# A minibinder against methylmalonyl-CoA mutase

The starting design is a 71-residue helical minibinder that lies across a strand of its target, methylmalonyl-CoA mutase from Paenibacillus (the sequence may cover only one domain). All structures and changes in binding described here are predictions of a computational model, not experimental observations.

Target: MNSTHPGFGSETKRPPTVLIAKCGLDGHDRGALVVARGLREEGFAVFYTGIRRTPEEVARQAVDVAADCVGLSSLAGAHLTIVPRLVDALRDAGWRGLLVVGGIIPAADEPALRATGVAAVFRPHQRVSEAAAFLRDALHTANGIFGENEVG

Starting design: PPPRRSAYIDYDDFFAFMRRLKERGIRAREEFRREFRRFLRSQGIEYGPGDRRFDEMFELFLRIYRRIFRQ

Co-folded model of the target and the binder:
Amino acid sequence: MNSTHPGFGSETKRPPTVLIAKCGLDGHDRGALVVARGLREEGFAVFYTGIRRTPEEVARQAVDVAADCVGLSSLAGAHLTIVPRLVDALRDAGWRGLLVVGGIIPAADEPALRATGVAAVFRPHQRVSEAAAFLRDALHTANGIFGENEVG
Amino acid sequence: PPPRRSAYIDYDDFFAFMRRLKERGIRAREEFRREFRRFLRSQGIEYGPGDRRFDEMFELFLRIYRRIFRQ
């Protein structure tokens, strides 16, 4: 009972946690599986929403699993519509963390996505290890504000 | 070909798993550990004996479980 209290004197490491999400009518899940496997090998805890989730469902899941990062995967051209809705849903749920977007995203669209609060956009050809390194660095900086994504 | 069983934890499966533990009235840490290891295997995730990654995942699970089912 009390022999394993997180936060008492000894550091209890928890893995950085990523929720990989598929939103809207996007039914493509192969890329998400490859990314998930790579992130797990890099030490992340990885949860997956399933396909065709609403932004509100994704936000609820992010809160439920205390995700440090939500990764929206493989947009079927709807990113300029779906991403702002997801940002609003995450904010409305009280979730704080890093939102990243991966998939086929034209370079011309990146400024608009980043203006909504997206921390990074990953292209399909990038190695998962590069994404993992980015996430570790970004979460290390954010983890200076402990307690924001802490469970219980 | 590499198995897909090392990819991710499906959210719906995870929540169903936690609800089943709550309904069964599990309270002992060792019971939680045993059940969680079995659950991870069902997701295709398996850690060898003494792998610290299992312990880290288990602590994450317990934190989530406690927050959701405070009683």

The binder's N-terminal loop runs alongside the target strand, with backbone hydrogen bonds from Ile9 and Tyr11 to target Val46 and Tyr48. Binder Ile9, Phe14 and Leu60 gather around target Phe47, and binder Asp12 forms a salt bridge with target Arg53. Helix 3 of the binder stretches from target Ala45 and Pro15 to Asp64 and Val65.

Each round makes one substitution in the binder and compares the result with the parent, the best design up to that point.

## The N-terminal loop

Round 1 puts glycine in place of Ala7, and the variant ranks worse. Alanine touches target Leu33, whereas glycine has no side chain to offer and instead makes a backbone hydrogen bond to target Arg40. Binder Ser6 loses its own bond to Arg40, and the links from binder Tyr11 to target Arg60 and binder Glu59 to target Thr12 disappear. A looser loop with less nonpolar contact may explain the cost. Alanine stays.

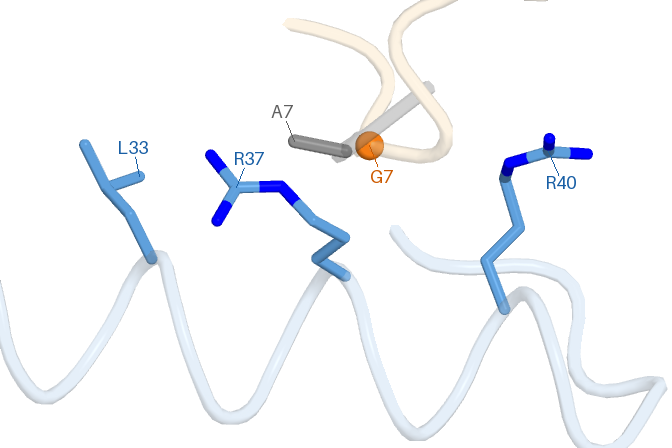
Glycine in place of Ala7 near target Leu33, Arg37 and Arg40, with the old side chain in gray, the new one in orange and target residues in blue. These views use one predicted model apiece and draw its polar contacts as dashes; only those that persist from model to model count as bonds in the text.

In round 2, tryptophan in place of Asp10 is strongly disfavored by the calculation. Aspartate only grazes target Tyr48, and the indole ring does settle against it. However, the binder shifts, and its Ser6, Phe15 and Glu59 lose contact with target Arg40, Asp64 and Thr12, respectively. The large ring seems to fit this parent only by displacing other parts of the interface, and it is not kept.

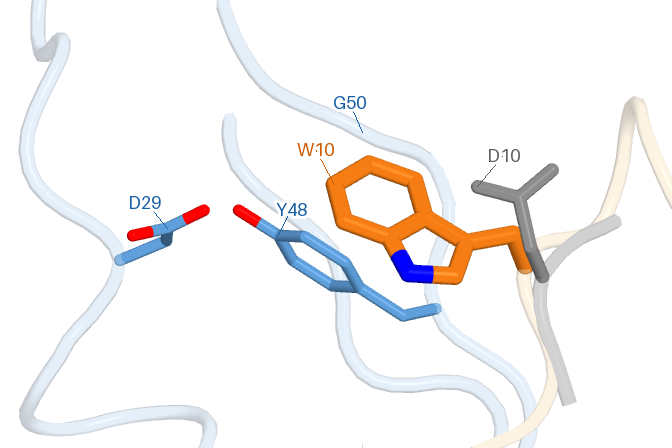
Tryptophan in place of Asp10, with target Asp29, Tyr48 and Gly50.

## The flanks at target Asp64 and Arg40

Round 3 tries aspartate in place of Arg67, and predicted affinity is far lower. The arginine, on helix 3, lies against target Asp64 and hydrogen-bonds to the backbone of Val63 and Asp64. With aspartate, the model finds no reliable placement for the binder. A short, negative side chain cannot donate those bonds and would probably be repelled by Asp64. Arginine remains.

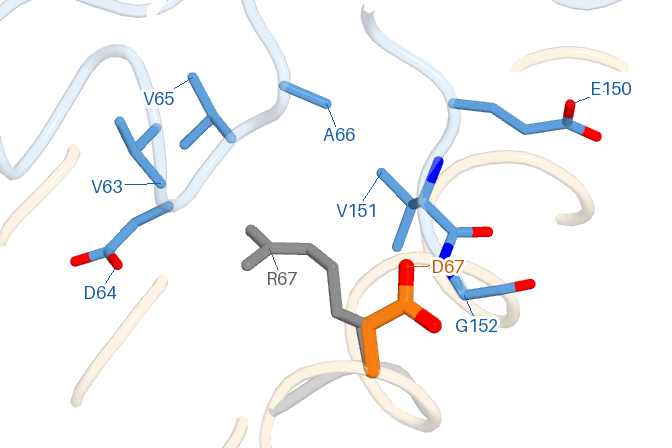
Aspartate in place of Arg67, laid onto the parent's pose near target Val63, Asp64, Val65 and Ala66.

With methionine in place of Ile45, round 4 ranks about level with the parent. Either side chain rests on target Arg40, whose aliphatic stem can accept a nonpolar neighbor. Binder Phe15 loses touch with target Asp64 at no evident cost. Isoleucine is retained.

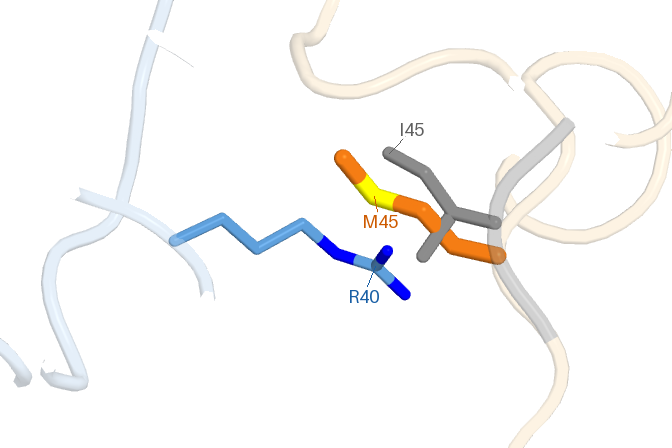
Methionine in place of Ile45, beside target Arg40.

Methionine in place of Ile68, in round 5, leaves predicted affinity essentially unchanged. The longer side chain reaches target Asp64, which isoleucine only brushes, while binder Ser6 loses its hydrogen bond to target Arg40. A nonpolar contact with a charged residue is probably worth little, and the parent stands.

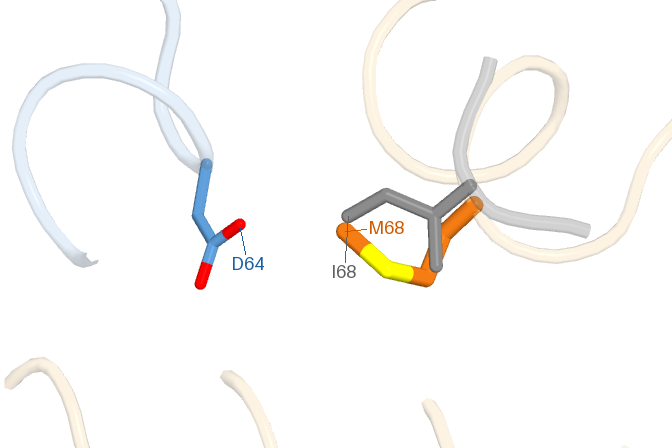
Methionine in place of Ile68, beside target Asp64.

## Along the target strand

Round 6 places valine where Tyr8 was, and the calculation favors it. Tyrosine spreads over target Leu33, Ala36, Val46 and Tyr48, while valine keeps only Ala36. The backbone hydrogen bond to target Arg40 also passes from binder Ser6 to Ala7. Valine's β-branched shape suits an extended backbone, and its smaller size may let the loop sit more comfortably beside the strand. A side chain that touches more of the target is not necessarily a better fit. The Val8 design becomes the parent.

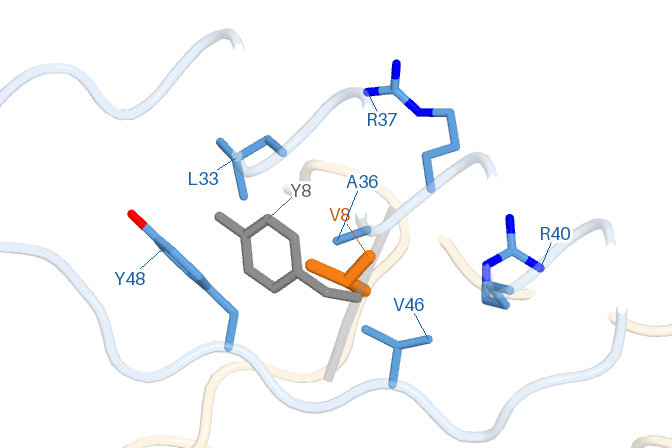
Valine in place of Tyr8, with target Leu33, Ala36, Val46 and Tyr48.

In round 7, isoleucine in place of Tyr11 ranks about the same. Tyrosine, in helix 1, pairs its backbone with target Tyr48, lies along Gln61, Asp64 and Val65, and hydrogen-bonds to Asp64. The variant adopts a different pose, with isoleucine against target Ala36 and Val46 and its backbone paired with Val46. The tie therefore compares two arrangements and does not show that the residues are interchangeable in one site. Tyrosine stays.

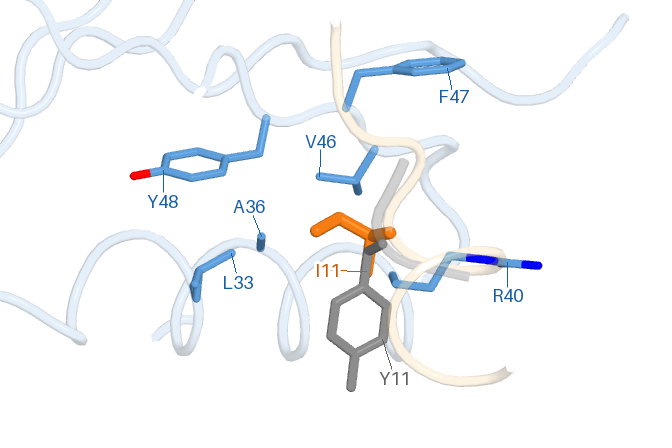
Isoleucine in place of Tyr11, with the parent laid onto the new pose, near target Ala36, Val46, Phe47 and Tyr48.

## The patch around target Phe47 and Pro15

Asparagine in place of Leu60 makes round 8 rank far worse. In this parent, leucine reaches from helix 3 to the ring of target Phe47. Asparagine meets target Pro15 instead, and binder Met57 comes away from target Ala45. The two side chains are similar in size, so the likely problem is a polar amide where the target needs hydrophobic cover. Leucine is kept.

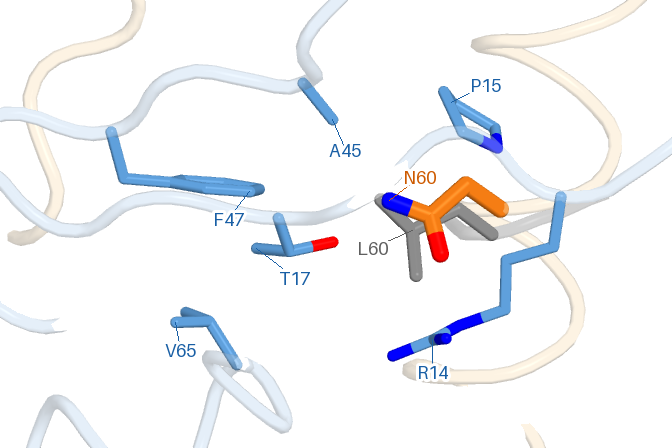
Asparagine in place of Leu60, with target Pro15, Ala45 and Phe47.

Round 9 introduces glutamate in place of Phe14 and is heavily disfavored by the calculation. The phenylalanine projects from helix 1 onto target Phe47, and with glutamate no dependable pose emerges. Exchanging an aromatic contact for a charge that would have to shed water is probably costly. The parent is unchanged.

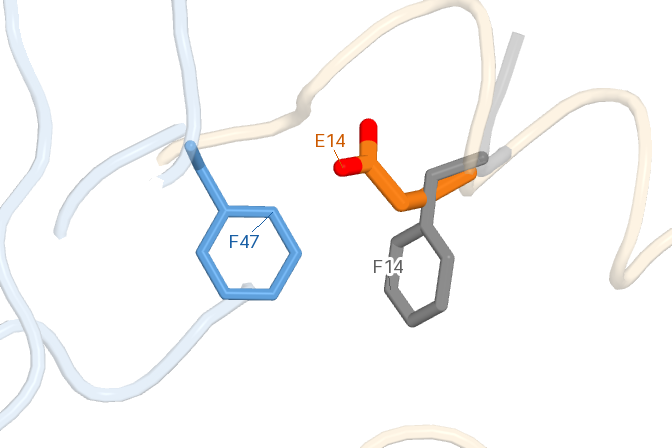
Glutamate in place of Phe14, laid onto the parent's pose beside target Phe47.

## The first half of helix 3

For round 10, arginine in place of Glu56 gives higher predicted affinity. Both side chains lie against target Pro15, and no new hydrogen bond or salt bridge appears, so the contacts do not explain the gain. The charge reversal could act over a longer range or within the binder, but that is conjecture. Arg56 joins Val8 in the new parent.

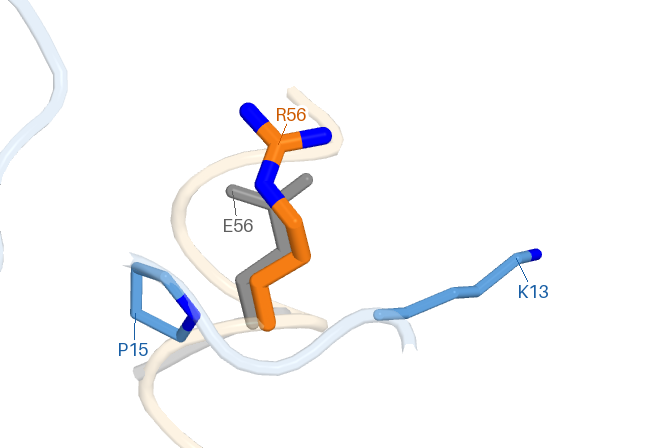
Arginine in place of Glu56, with target Lys13 and Pro15.

Round 11, methionine in place of Arg63, is neither favored nor disfavored by the calculation. The arginine sits near a like charge, target Arg14, but also forms a salt bridge with target Glu150. Methionine gives up both and leans on Arg14, while binder Phe15 regains contact with target Asp64. Losing a repulsion and an attraction together may roughly cancel. Arginine remains.

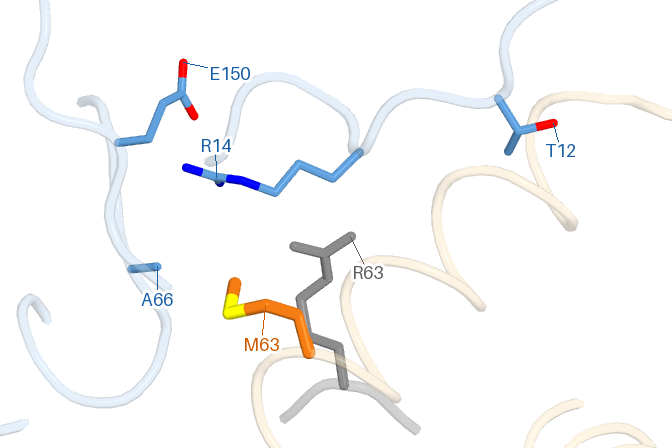
Methionine in place of Arg63, with target Arg14 and Glu150.

In round 12, serine in place of the binder's Arg53 makes no appreciable difference to predicted affinity. Neither residue holds a consistent contact with the target, which fits the indifference to size and charge here. The substitution is not carried forward.

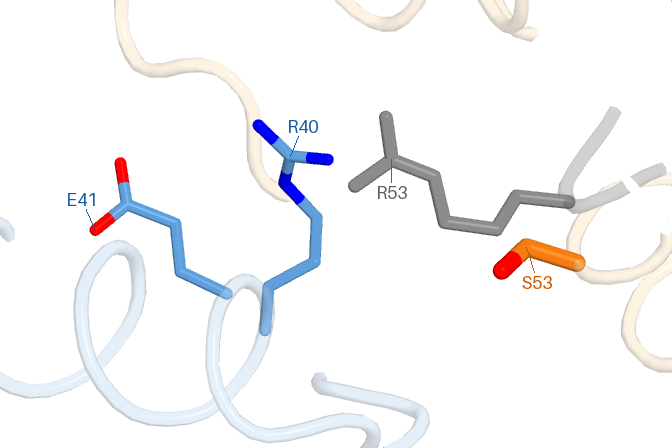
Serine in place of binder Arg53, with target Arg40 and Glu41.

## Around target Phe47, Tyr48 and Val65

Round 13 has arginine in place of Phe14, and it ranks far worse. The parent's ring contact with target Phe47 gives way to a model with no trustworthy pose. Since glutamate had the same effect, the sign of the charge is unlikely to be the issue; the site appears to need a nonpolar residue. Phenylalanine stays.

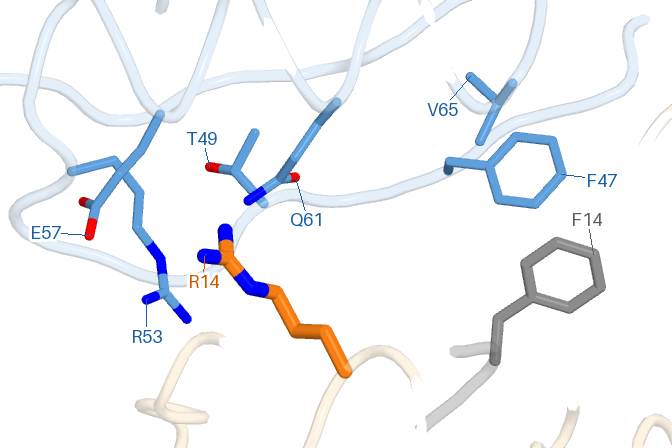
Arginine in place of Phe14, laid onto the parent's pose near target Phe47, Gln61 and Val65.

Methionine in place of Ile9, in round 14, ranks on a par with the parent. It preserves the backbone hydrogen bonds to target Val46 and Tyr48 and the side-chain contact with Phe47. Binder Val8, Arg63 and Ile64 pick up contacts with target Val46, Arg14 and Phe47, respectively, without any clear benefit. Backbone pairing with a nonpolar side chain seems sufficient here, and isoleucine is retained.

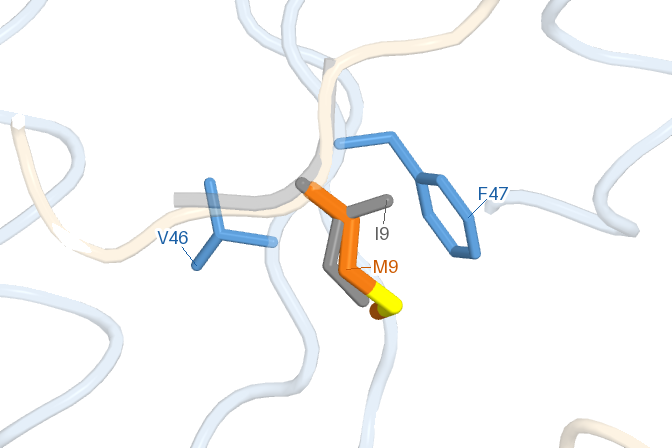
Methionine in place of Ile9, with target Val46 and Phe47.

Round 15 puts leucine in place of Ile64, and predicted affinity holds about steady. Both isomers cover target Val65. Binder Phe15 gains contact with target Asp64, and binder Arg53 hydrogen-bonds to the backbone of target Glu41. Val65 apparently accepts either branching pattern, so the parent stands.

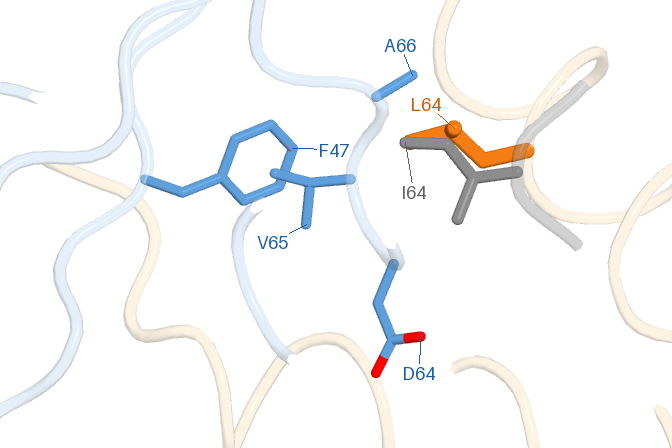
Leucine in place of Ile64, with target Phe47, Asp64 and Val65.

With tryptophan in place of Phe14, round 16 gives much lower predicted affinity. Tryptophan still meets target Phe47, so the contacts alone do not account for the drop. Taken with the two charged variants, the result suggests a site that selects for size and shape as well as nonpolar character. Phenylalanine is kept.

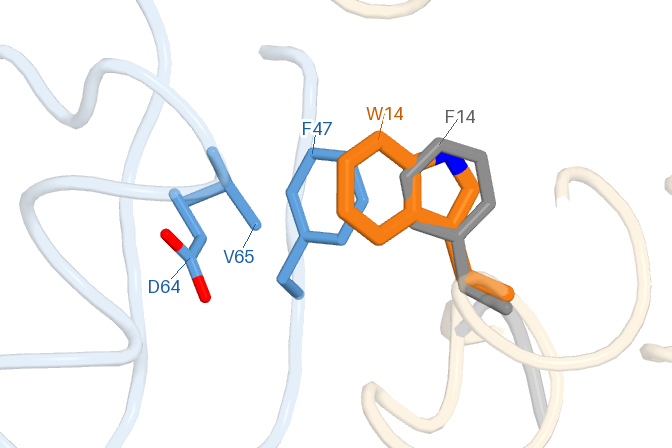
Tryptophan in place of Phe14, with target Phe47, Asp64 and Val65.

Round 17 returns to tryptophan in place of Asp10, and the variant ranks better. Aspartate only skims target Tyr48 and Gly50, whereas the indole lies against both, this time without the shift or lost contacts of round 2. The parent now carries Val8 and Arg56. Because the original Tyr8 also touched Tyr48, shrinking it may have made room for tryptophan, although no variant separates that effect from Arg56. A substitution's value can depend on the sequence around it. Trp10 is carried forward.

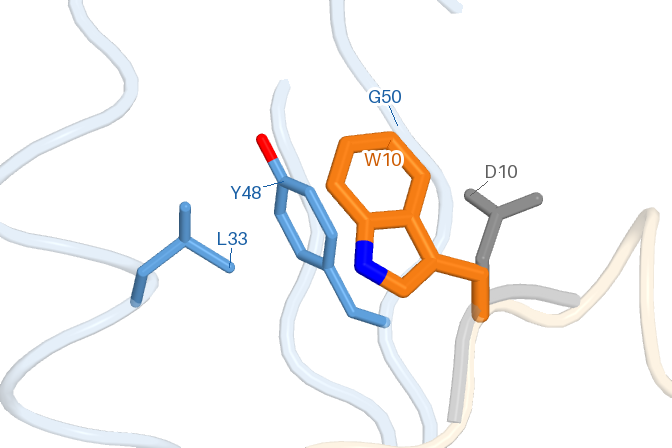
Tryptophan in place of Asp10, with target Leu33, Tyr48 and Gly50.

## The interface as a whole

The best design combines Val8, Trp10 and Arg56. It ranks far better than the starting design, and its interface is predicted with confidence.

Final design: PPPRRSAVIWYDDFFAFMRRLKERGIRAREEFRREFRRFLRSQGIEYGPGDRRFDRMFELFLRIYRRIFRQ

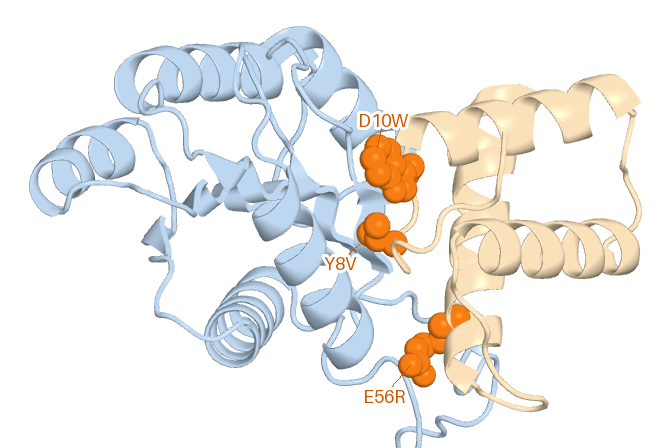
The final complex, with the target in pale blue, the binder in pale orange and the side chains that differ from the start as orange spheres.

The predictions favor a binder that pairs its backbone with the target strand, through positions 9 and 11, and covers target Phe47 with well-fitting nonpolar side chains. Binder position 14 is the most demanding of those examined, preferring phenylalanine to either charge or to a larger ring. Position 60 favors leucine over a polar amide, and position 67 favors arginine, which can donate hydrogen bonds to the backbone of target Val63 and Asp64.

In the loop, the calculation prefers alanine to glycine at position 7, a compact valine at 8, and tryptophan at 10 against target Tyr48 and Gly50, the last only in the design carrying Val8 and Arg56. Arginine is favored over glutamate at 56, for reasons that remain unclear. Binder positions 9, 45, 64 and 68 tolerate the nonpolar exchanges tried, and 53 and 63 can lose their charge with little predicted effect. The predictions argue against polar or charged side chains at 14 and 60, an acid facing target Asp64 from position 67, and bulky rings at both 8 and 10.